The target was a HEPN AbiU2-like domain-containing protein from Alphaproteobacteria.

Target sequence: MSESYPLTFNDEDLRLYEKLDAAARDLHDSMAYGAFIMKKGWKAKPWSRGSIYLQQSAFVTSMIVSYVRAFSTSFGWPKLPPAYVDAFDETEKALHERIVTQRNQLYAHTDSVSYPVKPWASEIHSDIIQFRVLELPYDDILKLAEMCRKIVHLCKVDQKAIKDRYL

Starting nanobody (VHH) binder, numbered sequentially rather than by an antibody scheme: QLQLVESGGGLVQAGGSLRLSCTASGSTVKMGWFRQGPGKEREFVASILVDFGVTYYVDSVKGRFTISRDNAKNTLYLQMNSLKSEDTAVYYCAAKIFVILENFQHWGKGTRVTVSS

Folding the sequences together gives this model.
Amino acid sequence: MSESYPLTFNDEDLRLYEKLDAAARDLHDSMAYGAFIMKKGWKAKPWSRGSIYLQQSAFVTSMIVSYVRAFSTSFGWPKLPPAYVDAFDETEKALHERIVTQRNQLYAHTDSVSYPVKPWASEIHSDIIQFRVLELPYDDILKLAEMCRKIVHLCKVDQKAIKDRYL
Amino acid sequence: QLQLVESGGGLVQAGGSLRLSCTASGSTVKMGWFRQGPGKEREFVASILVDFGVTYYVDSVKGRFTISRDNAKNTLYLQMNSLKSEDTAVYYCAAKIFVILENFQHWGKGTRVTVSS
């Protein structure tokens, strides 16, 4: 066969190939959110003027959620298995675990029935906003991007190895 | 199919050094060394992720053993220093061609290391 043609994978290899593609896309999204935060130079505080703090919080949340989605399982649909985390050194593993924890804290607060907001008689900047803020220092955003690139590379290597079985 | 050929085993006195080699016939994503002592199960010794050079060691060999790879020769090394009688085993080279699978898929036949008192 000398021309380009579609490959027909067996069901197991197709499912694996699709999971690798979805994980790579999630990691690219995480890198994109991080790059946007860095480009904007956002360092807003909960009391900053305008909507910058809200925008910053949304992008930090999106960055964290997209990253963890690549490594999280859902019912019946595992994404990247733990073997990919073995590619990380000790500092990268520490950051990985911190980001997973931050994402779980988001869902714990979301899944818990909201407690009534306690009024703060003397405070006009909201402790609620500070309570909900997820922060990742710019050095950690850069490290996360490198971690994402490592894993995307490994995803592509595994996808190539799957394709090679059919060529 | 991937072939792994170990070499460098032998007899050495306690406190001595030995260097094992393993040549792979094709591309790998992760390589490692396992060992099996007399009457024991095979145990992990060290591994290296080929593309990034990230290494892992079992605690009992940390600081004494060094895993490394020559990418041009497709060859994995295990430098074993300060050898102890407990290091006596058949050492197996192992490799993955898929990171996503948990187990190593390819194994060498092994090379014997004997550490005498």

All structures and binding effects here were predicted, and experiments might show otherwise.

The first trial made the edit Val29Phe, at a binder position that only grazed target Val157. Predicted affinity fell, and the starting design remained the parent sequence. The variant could not be placed reliably on the target, so crowding by the larger ring was only a possible explanation.

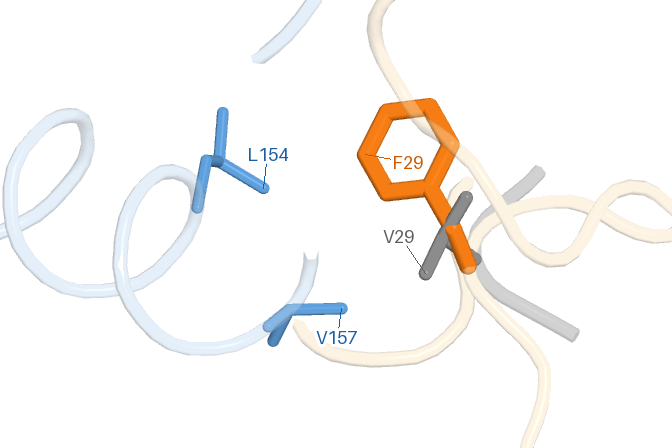
Val29Phe near target Leu154 and Val157, with the old side chain gray, the new one orange and target residues blue. In every panel, a dashed line is a polar contact in that particular model; the text goes by what most predictions agree on, which may be fewer bonds.

Asp51Ile replaced a binder residue that lay against target His153 and hydrogen-bonded to it. The edit was predicted to be neutral and was not kept. Isoleucine preserved the packing without the hydrogen bond, suggesting that this bond added little net stability.

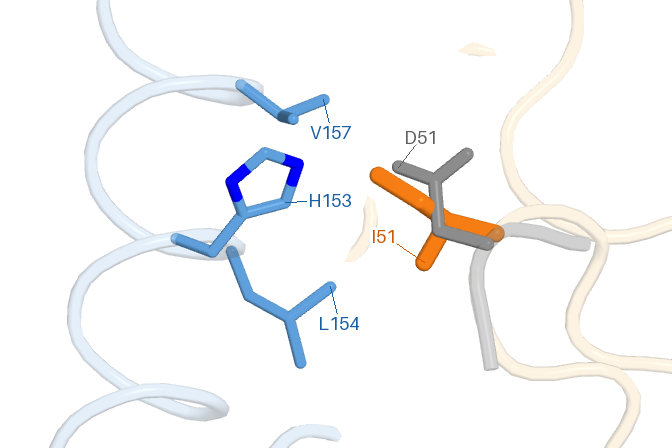
Asp51Ile with target His153, Leu154 and Val157.

In Val29Tyr, tyrosine took the place of the binder valine that lightly touched target Val157. The variant was inferior to the parent sequence by the score. Its modelled placement was too uncertain to assign contacts, although the agreement with phenylalanine suggested that aromatic bulk was unsuitable here.

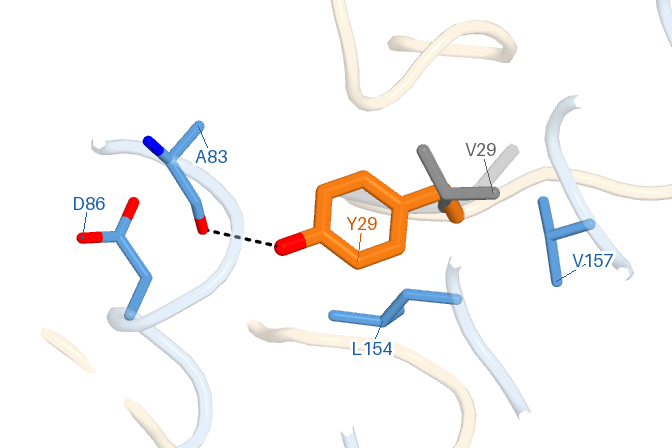
Val29Tyr with target Ala83, Asp86, Leu154 and Val157.

Val99Phe enlarged a binder residue that sat against target Ala83, Tyr84, Leu154 and Asp158, with its backbone hydrogen-bonded to Asp158. Predicted affinity was essentially unchanged, and valine stayed. Phenylalanine retained these interactions except the packing against Asp158. Elsewhere, binder Val29 settled against target Val157, while binder Lys30 lost its salt bridge to target Asp86 and binder Val54 left target Ala87. This largely nonpolar patch seemed to accept a larger hydrophobic residue without net benefit.

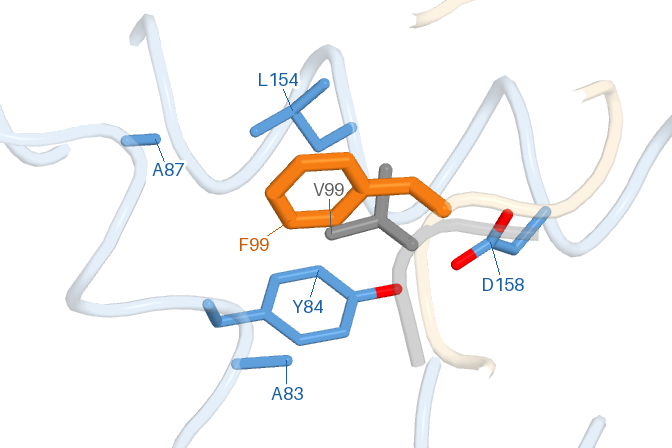
Val99Phe with target Ala83, Tyr84, Ala87, Leu154 and Asp158.

Phe98Met removed a binder ring that rested on a helical stretch of the target, at Asp158, Ala161, Ile162 and Arg165. Predicted affinity rose sharply, and the variant became the parent sequence. Methionine contacted the same residues apart from Arg165, and the backbone of binder Ile100 gained a hydrogen bond to target Tyr84. Shedding the rigid ring may have let this binder loop seat more closely.

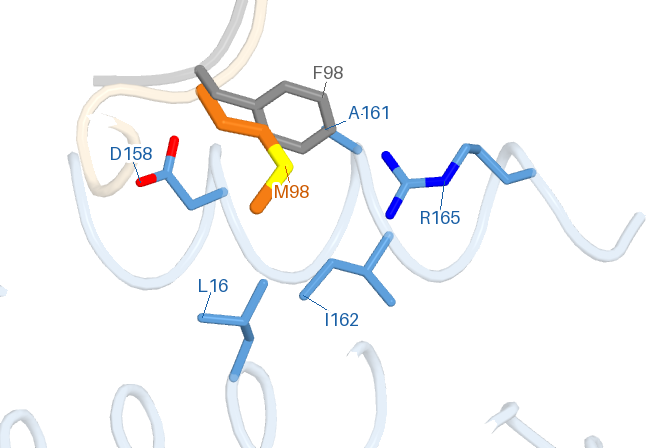
Phe98Met with target Leu16, Asp158, Ala161, Ile162 and Arg165.

The next trial, Leu49Trp, changed a binder leucine that touched target Ala87. It was predicted to be beneficial and was carried forward with Met98. Tryptophan spread over target Ala83, Asp86 and Ala87 and hydrogen-bonded to the Asp86 backbone. Binder Val54 and Val99 also gained packing against target Asp89 and Leu154, respectively. The indole probably suited this site because its broad face could cover the small alanines while its NH donated a hydrogen bond.

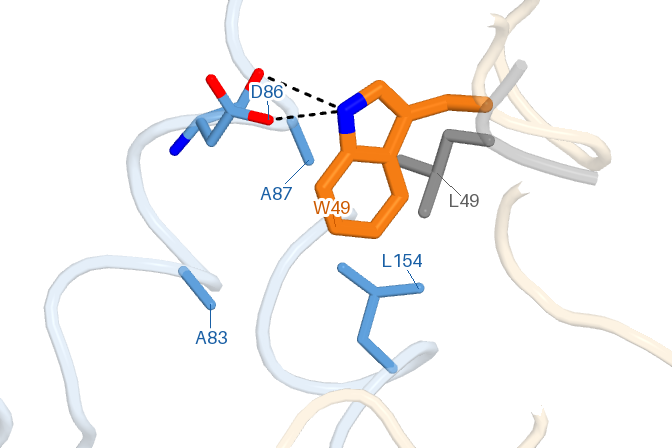
Leu49Trp with target Ala83, Asp86, Ala87 and Leu154.

Tyr56Thr shortened a binder side chain that leaned on target Asp86 and formed hydrogen bonds with that residue's backbone and with target Lys93. The variant was comparable by the score and was not adopted. Threonine made no persistent contact with the target. The tyrosine's interactions therefore appeared dispensable, perhaps because water could satisfy the same polar groups.

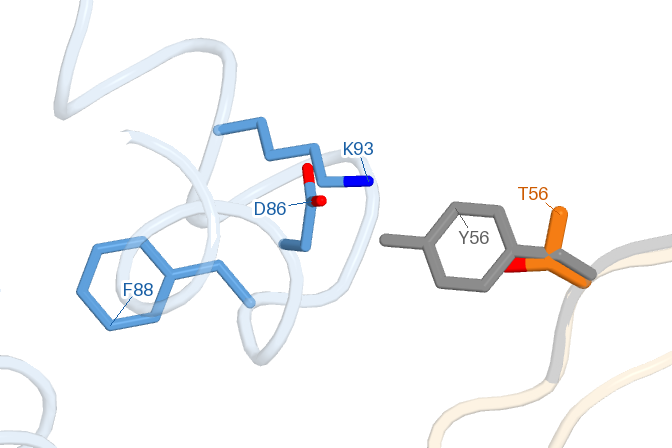
Tyr56Thr with target Asp86, Phe88 and Lys93.

Tyr56Asp put a negative charge in place of the same binder tyrosine, which engaged target Asp86 and Lys93. Predicted affinity held about level, leaving the parent sequence as it was. Aspartate found no stable partner on the target, and binder Phe52 lost contact with target Ala87. This supported the inference that position 56 contributed little.

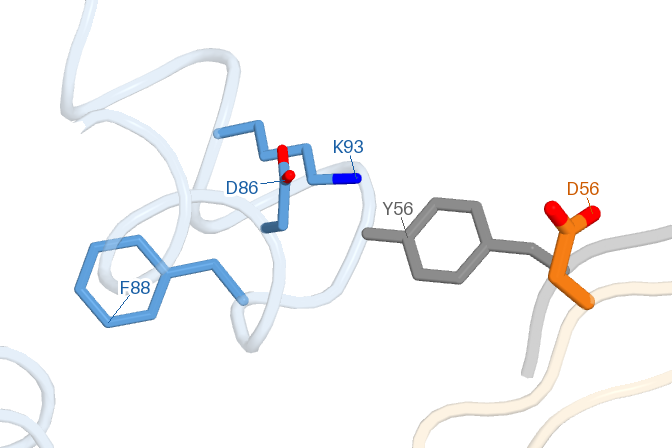
Tyr56Asp with target Asp86, Phe88 and Lys93.

With Val54Met, the edit fell on a binder residue lying against Phe88 and Asp89 in a target loop. Predicted affinity decreased, so valine was retained. Methionine touched Asp89 but no longer Phe88. The compact, branched valine probably fitted this nonpolar contact better than a long, flexible chain did.

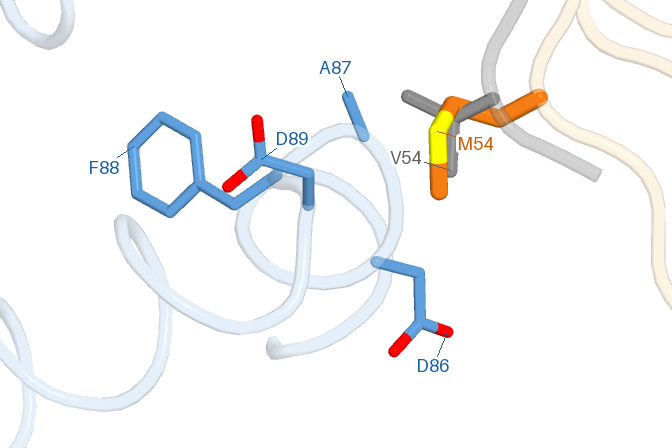
Val54Met with target Asp86, Ala87, Phe88 and Asp89.

Val29Lys introduced a long, positively charged residue where the binder made marginal contact with target Val157. The edit was predicted to be strongly deleterious and was discarded. Lysine did pack against Val157, but binder Met98 lost its packing with target Asp158, as did binder Val99 with target Leu154. Taken with the aromatic variants, this suggested that position 29 had little room for a large side chain, which here may have disturbed the neighboring binder loop.

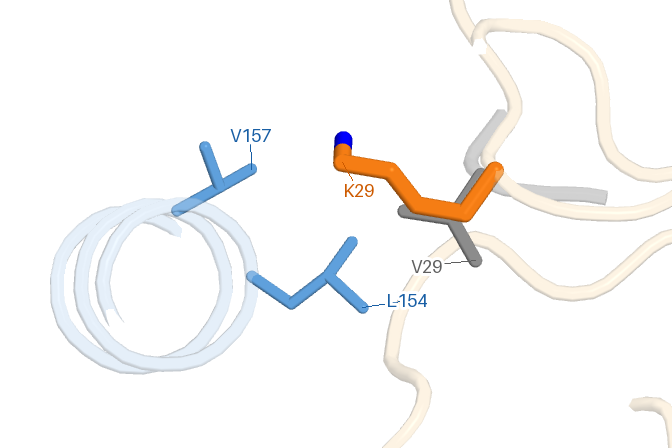
Val29Lys with target Leu154 and Val157.

Val99His placed a polar ring where binder valine met target Ala83, Tyr84 and Leu154 and bonded through its backbone to target Asp158. Predicted affinity fell steeply, and the parent sequence stood. Histidine kept the backbone bond, contacted target Tyr84, Leu154, Val157 and Asp158, and added hydrogen bonds to Asp158 and the Leu154 backbone, but it left Ala83. Binder Trp49 reached target Leu154 while losing its bond to the target Asp86 backbone, and binder Val54 separated from target Asp89. Since phenylalanine had been tolerated, the cost of burying a polar group was a likelier cause than size.

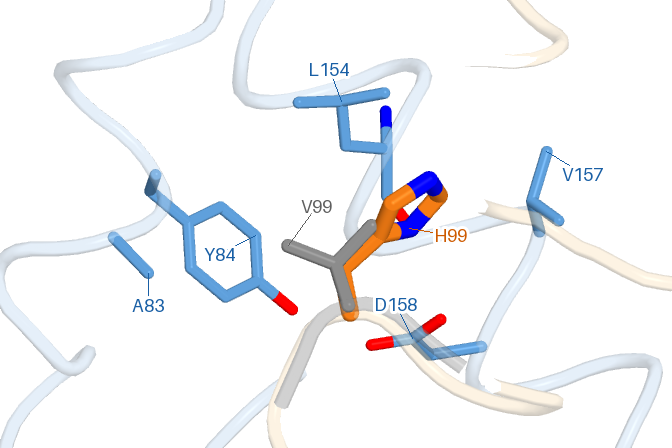
Val99His with target Ala83, Tyr84, Leu154, Val157 and Asp158.

Met98Leu substituted a branched side chain for the binder methionine spanning target Asp158, Ala161 and Ile162. By the score the variant was inferior, and it was set aside. Leucine touched only Asp158 and Ala161, while target Leu154 gained contact with binder Trp49 and lost it with binder Val99. Leucine's shape may have shifted the loop, although the contacts alone did not establish the cause.

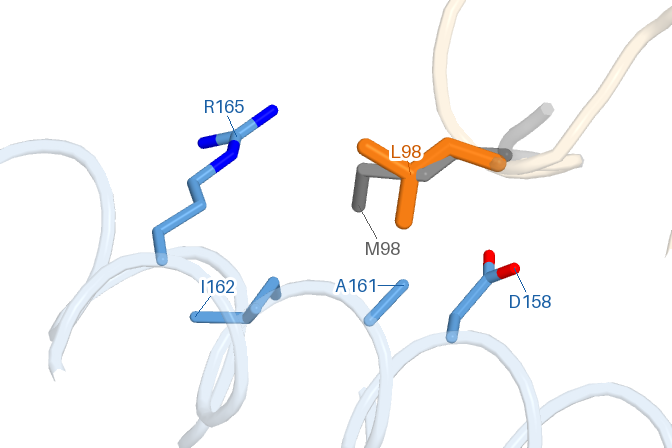
Met98Leu with target Asp158, Ala161, Ile162 and Arg165.

Asp51Pro exchanged the binder aspartate, hydrogen-bonded to target His153, for a conformationally restricted residue. Little changed in predicted affinity, and aspartate was kept. Proline lay against target His153 and Leu154 without the hydrogen bond, and binder Phe52 lost its contact with target Ala87. As with isoleucine, nonpolar packing seemed an adequate substitute for the polar interaction.

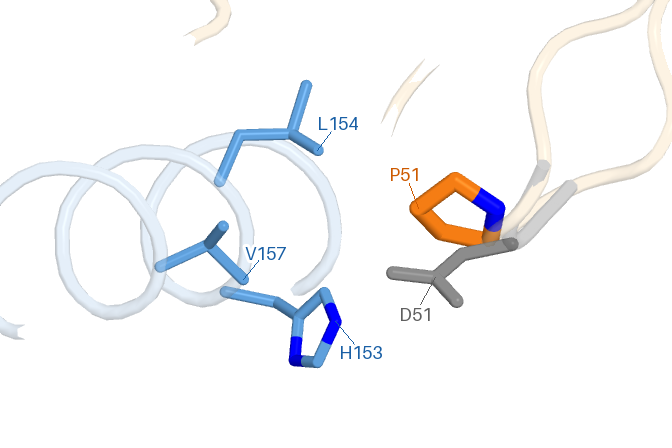
Asp51Pro with target His153, Leu154 and Val157.

Ile100Tyr altered a binder residue that nestled among target Leu16, Leu20, Pro81, Tyr84 and Asp158, its backbone hydrogen-bonded to Tyr84 and Asp158. Predicted affinity increased, and Tyr100 joined Trp49 and Met98 in the parent sequence. Tyrosine kept the packing with Leu16, Pro81 and Tyr84 and the bond to Asp158, and newly reached target Pro78. It gave up the packing with Leu20 and Asp158 and the bond to Tyr84. Aromatic rings often pair well with proline, so contact with the target's loop prolines may have outweighed these losses.

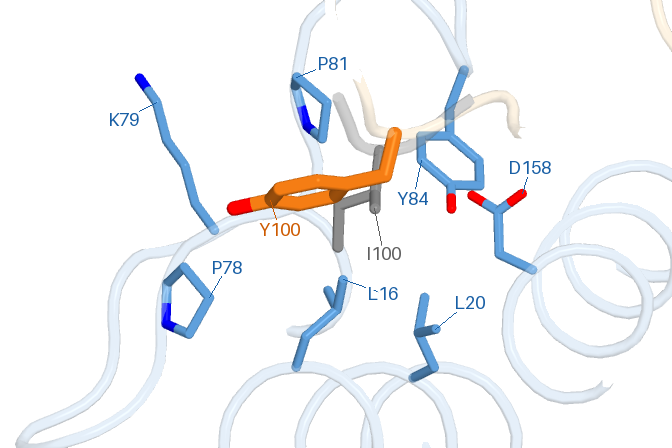
Ile100Tyr with target Leu16, Leu20, Pro78, Pro81, Tyr84 and Asp158.

Met98Val trimmed the binder side chain that contacted target Asp158, Ala161 and Ile162. The edit was predicted to be neutral, and methionine remained. Valine touched only Ala161, but binder Tyr100 now packed against target Asp158 and Ile162, and binder Trp49 against target Leu154. Target Asp86 lost its salt bridge with binder Lys30 and a hydrogen bond with binder Trp49, and binder Asp51 no longer packed against target His153. Tyr100 may have covered the surface that valine vacated. Because leucine had been tested alongside Ile100, the two substitutions were not directly comparable.

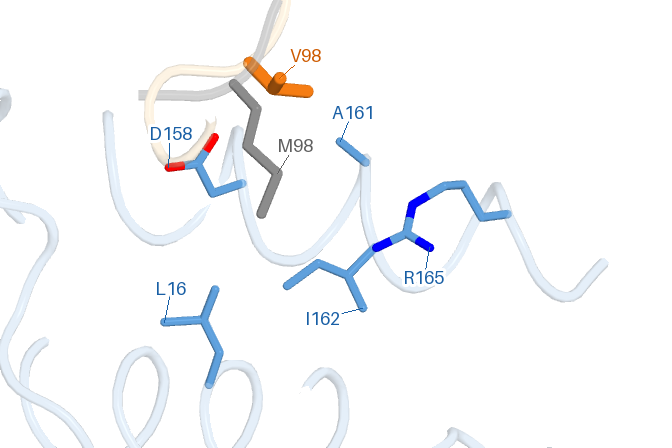
Met98Val with target Leu16, Asp158, Ala161, Ile162 and Arg165.

The best design overall was Leu49Trp/Phe98Met/Ile100Tyr. It was far superior to the starting design by the score, and its interface was predicted with confidence.

Final sequence: QLQLVESGGGLVQAGGSLRLSCTASGSTVKMGWFRQGPGKEREFVASIWVDFGVTYYVDSVKGRFTISRDNAKNTLYLQMNSLKSEDTAVYYCAAKIMVYLENFQHWGKGTRVTVSS

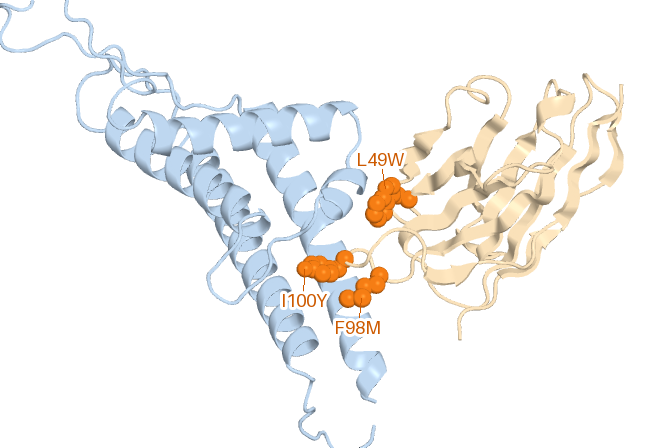
The whole final complex, with the target pale blue, the binder pale orange and the side chains of Leu49Trp/Phe98Met/Ile100Tyr as orange spheres.

The predictions favored a binder whose residues 98 to 100 presented largely hydrophobic side chains while the backbone at 99 and 100 hydrogen-bonded to target Asp158. At binder position 98, against target Ala161 and Ile162, methionine was preferred to phenylalanine or leucine, although valine sufficed beside Tyr100. Position 99 called for a nonpolar residue, valine or phenylalanine, against target Ala83, Tyr84 and Leu154, and position 100 for a tyrosine reaching target Pro78 and Pro81. Along target residues 86 to 89, the predictions favored tryptophan at binder position 49 and a compact valine at 54.

Binder Lys30 paired with target Asp86, and binder Phe52 lay against target Ala87, Lys150, His153 and Leu154, but neither was varied. Binder positions 51 and 56 tolerated the loss of their hydrogen bonds. The changes to avoid, by these predictions, were large residues at position 29, methionine at 54 and a polar histidine at 99, even when it offered additional hydrogen bonds.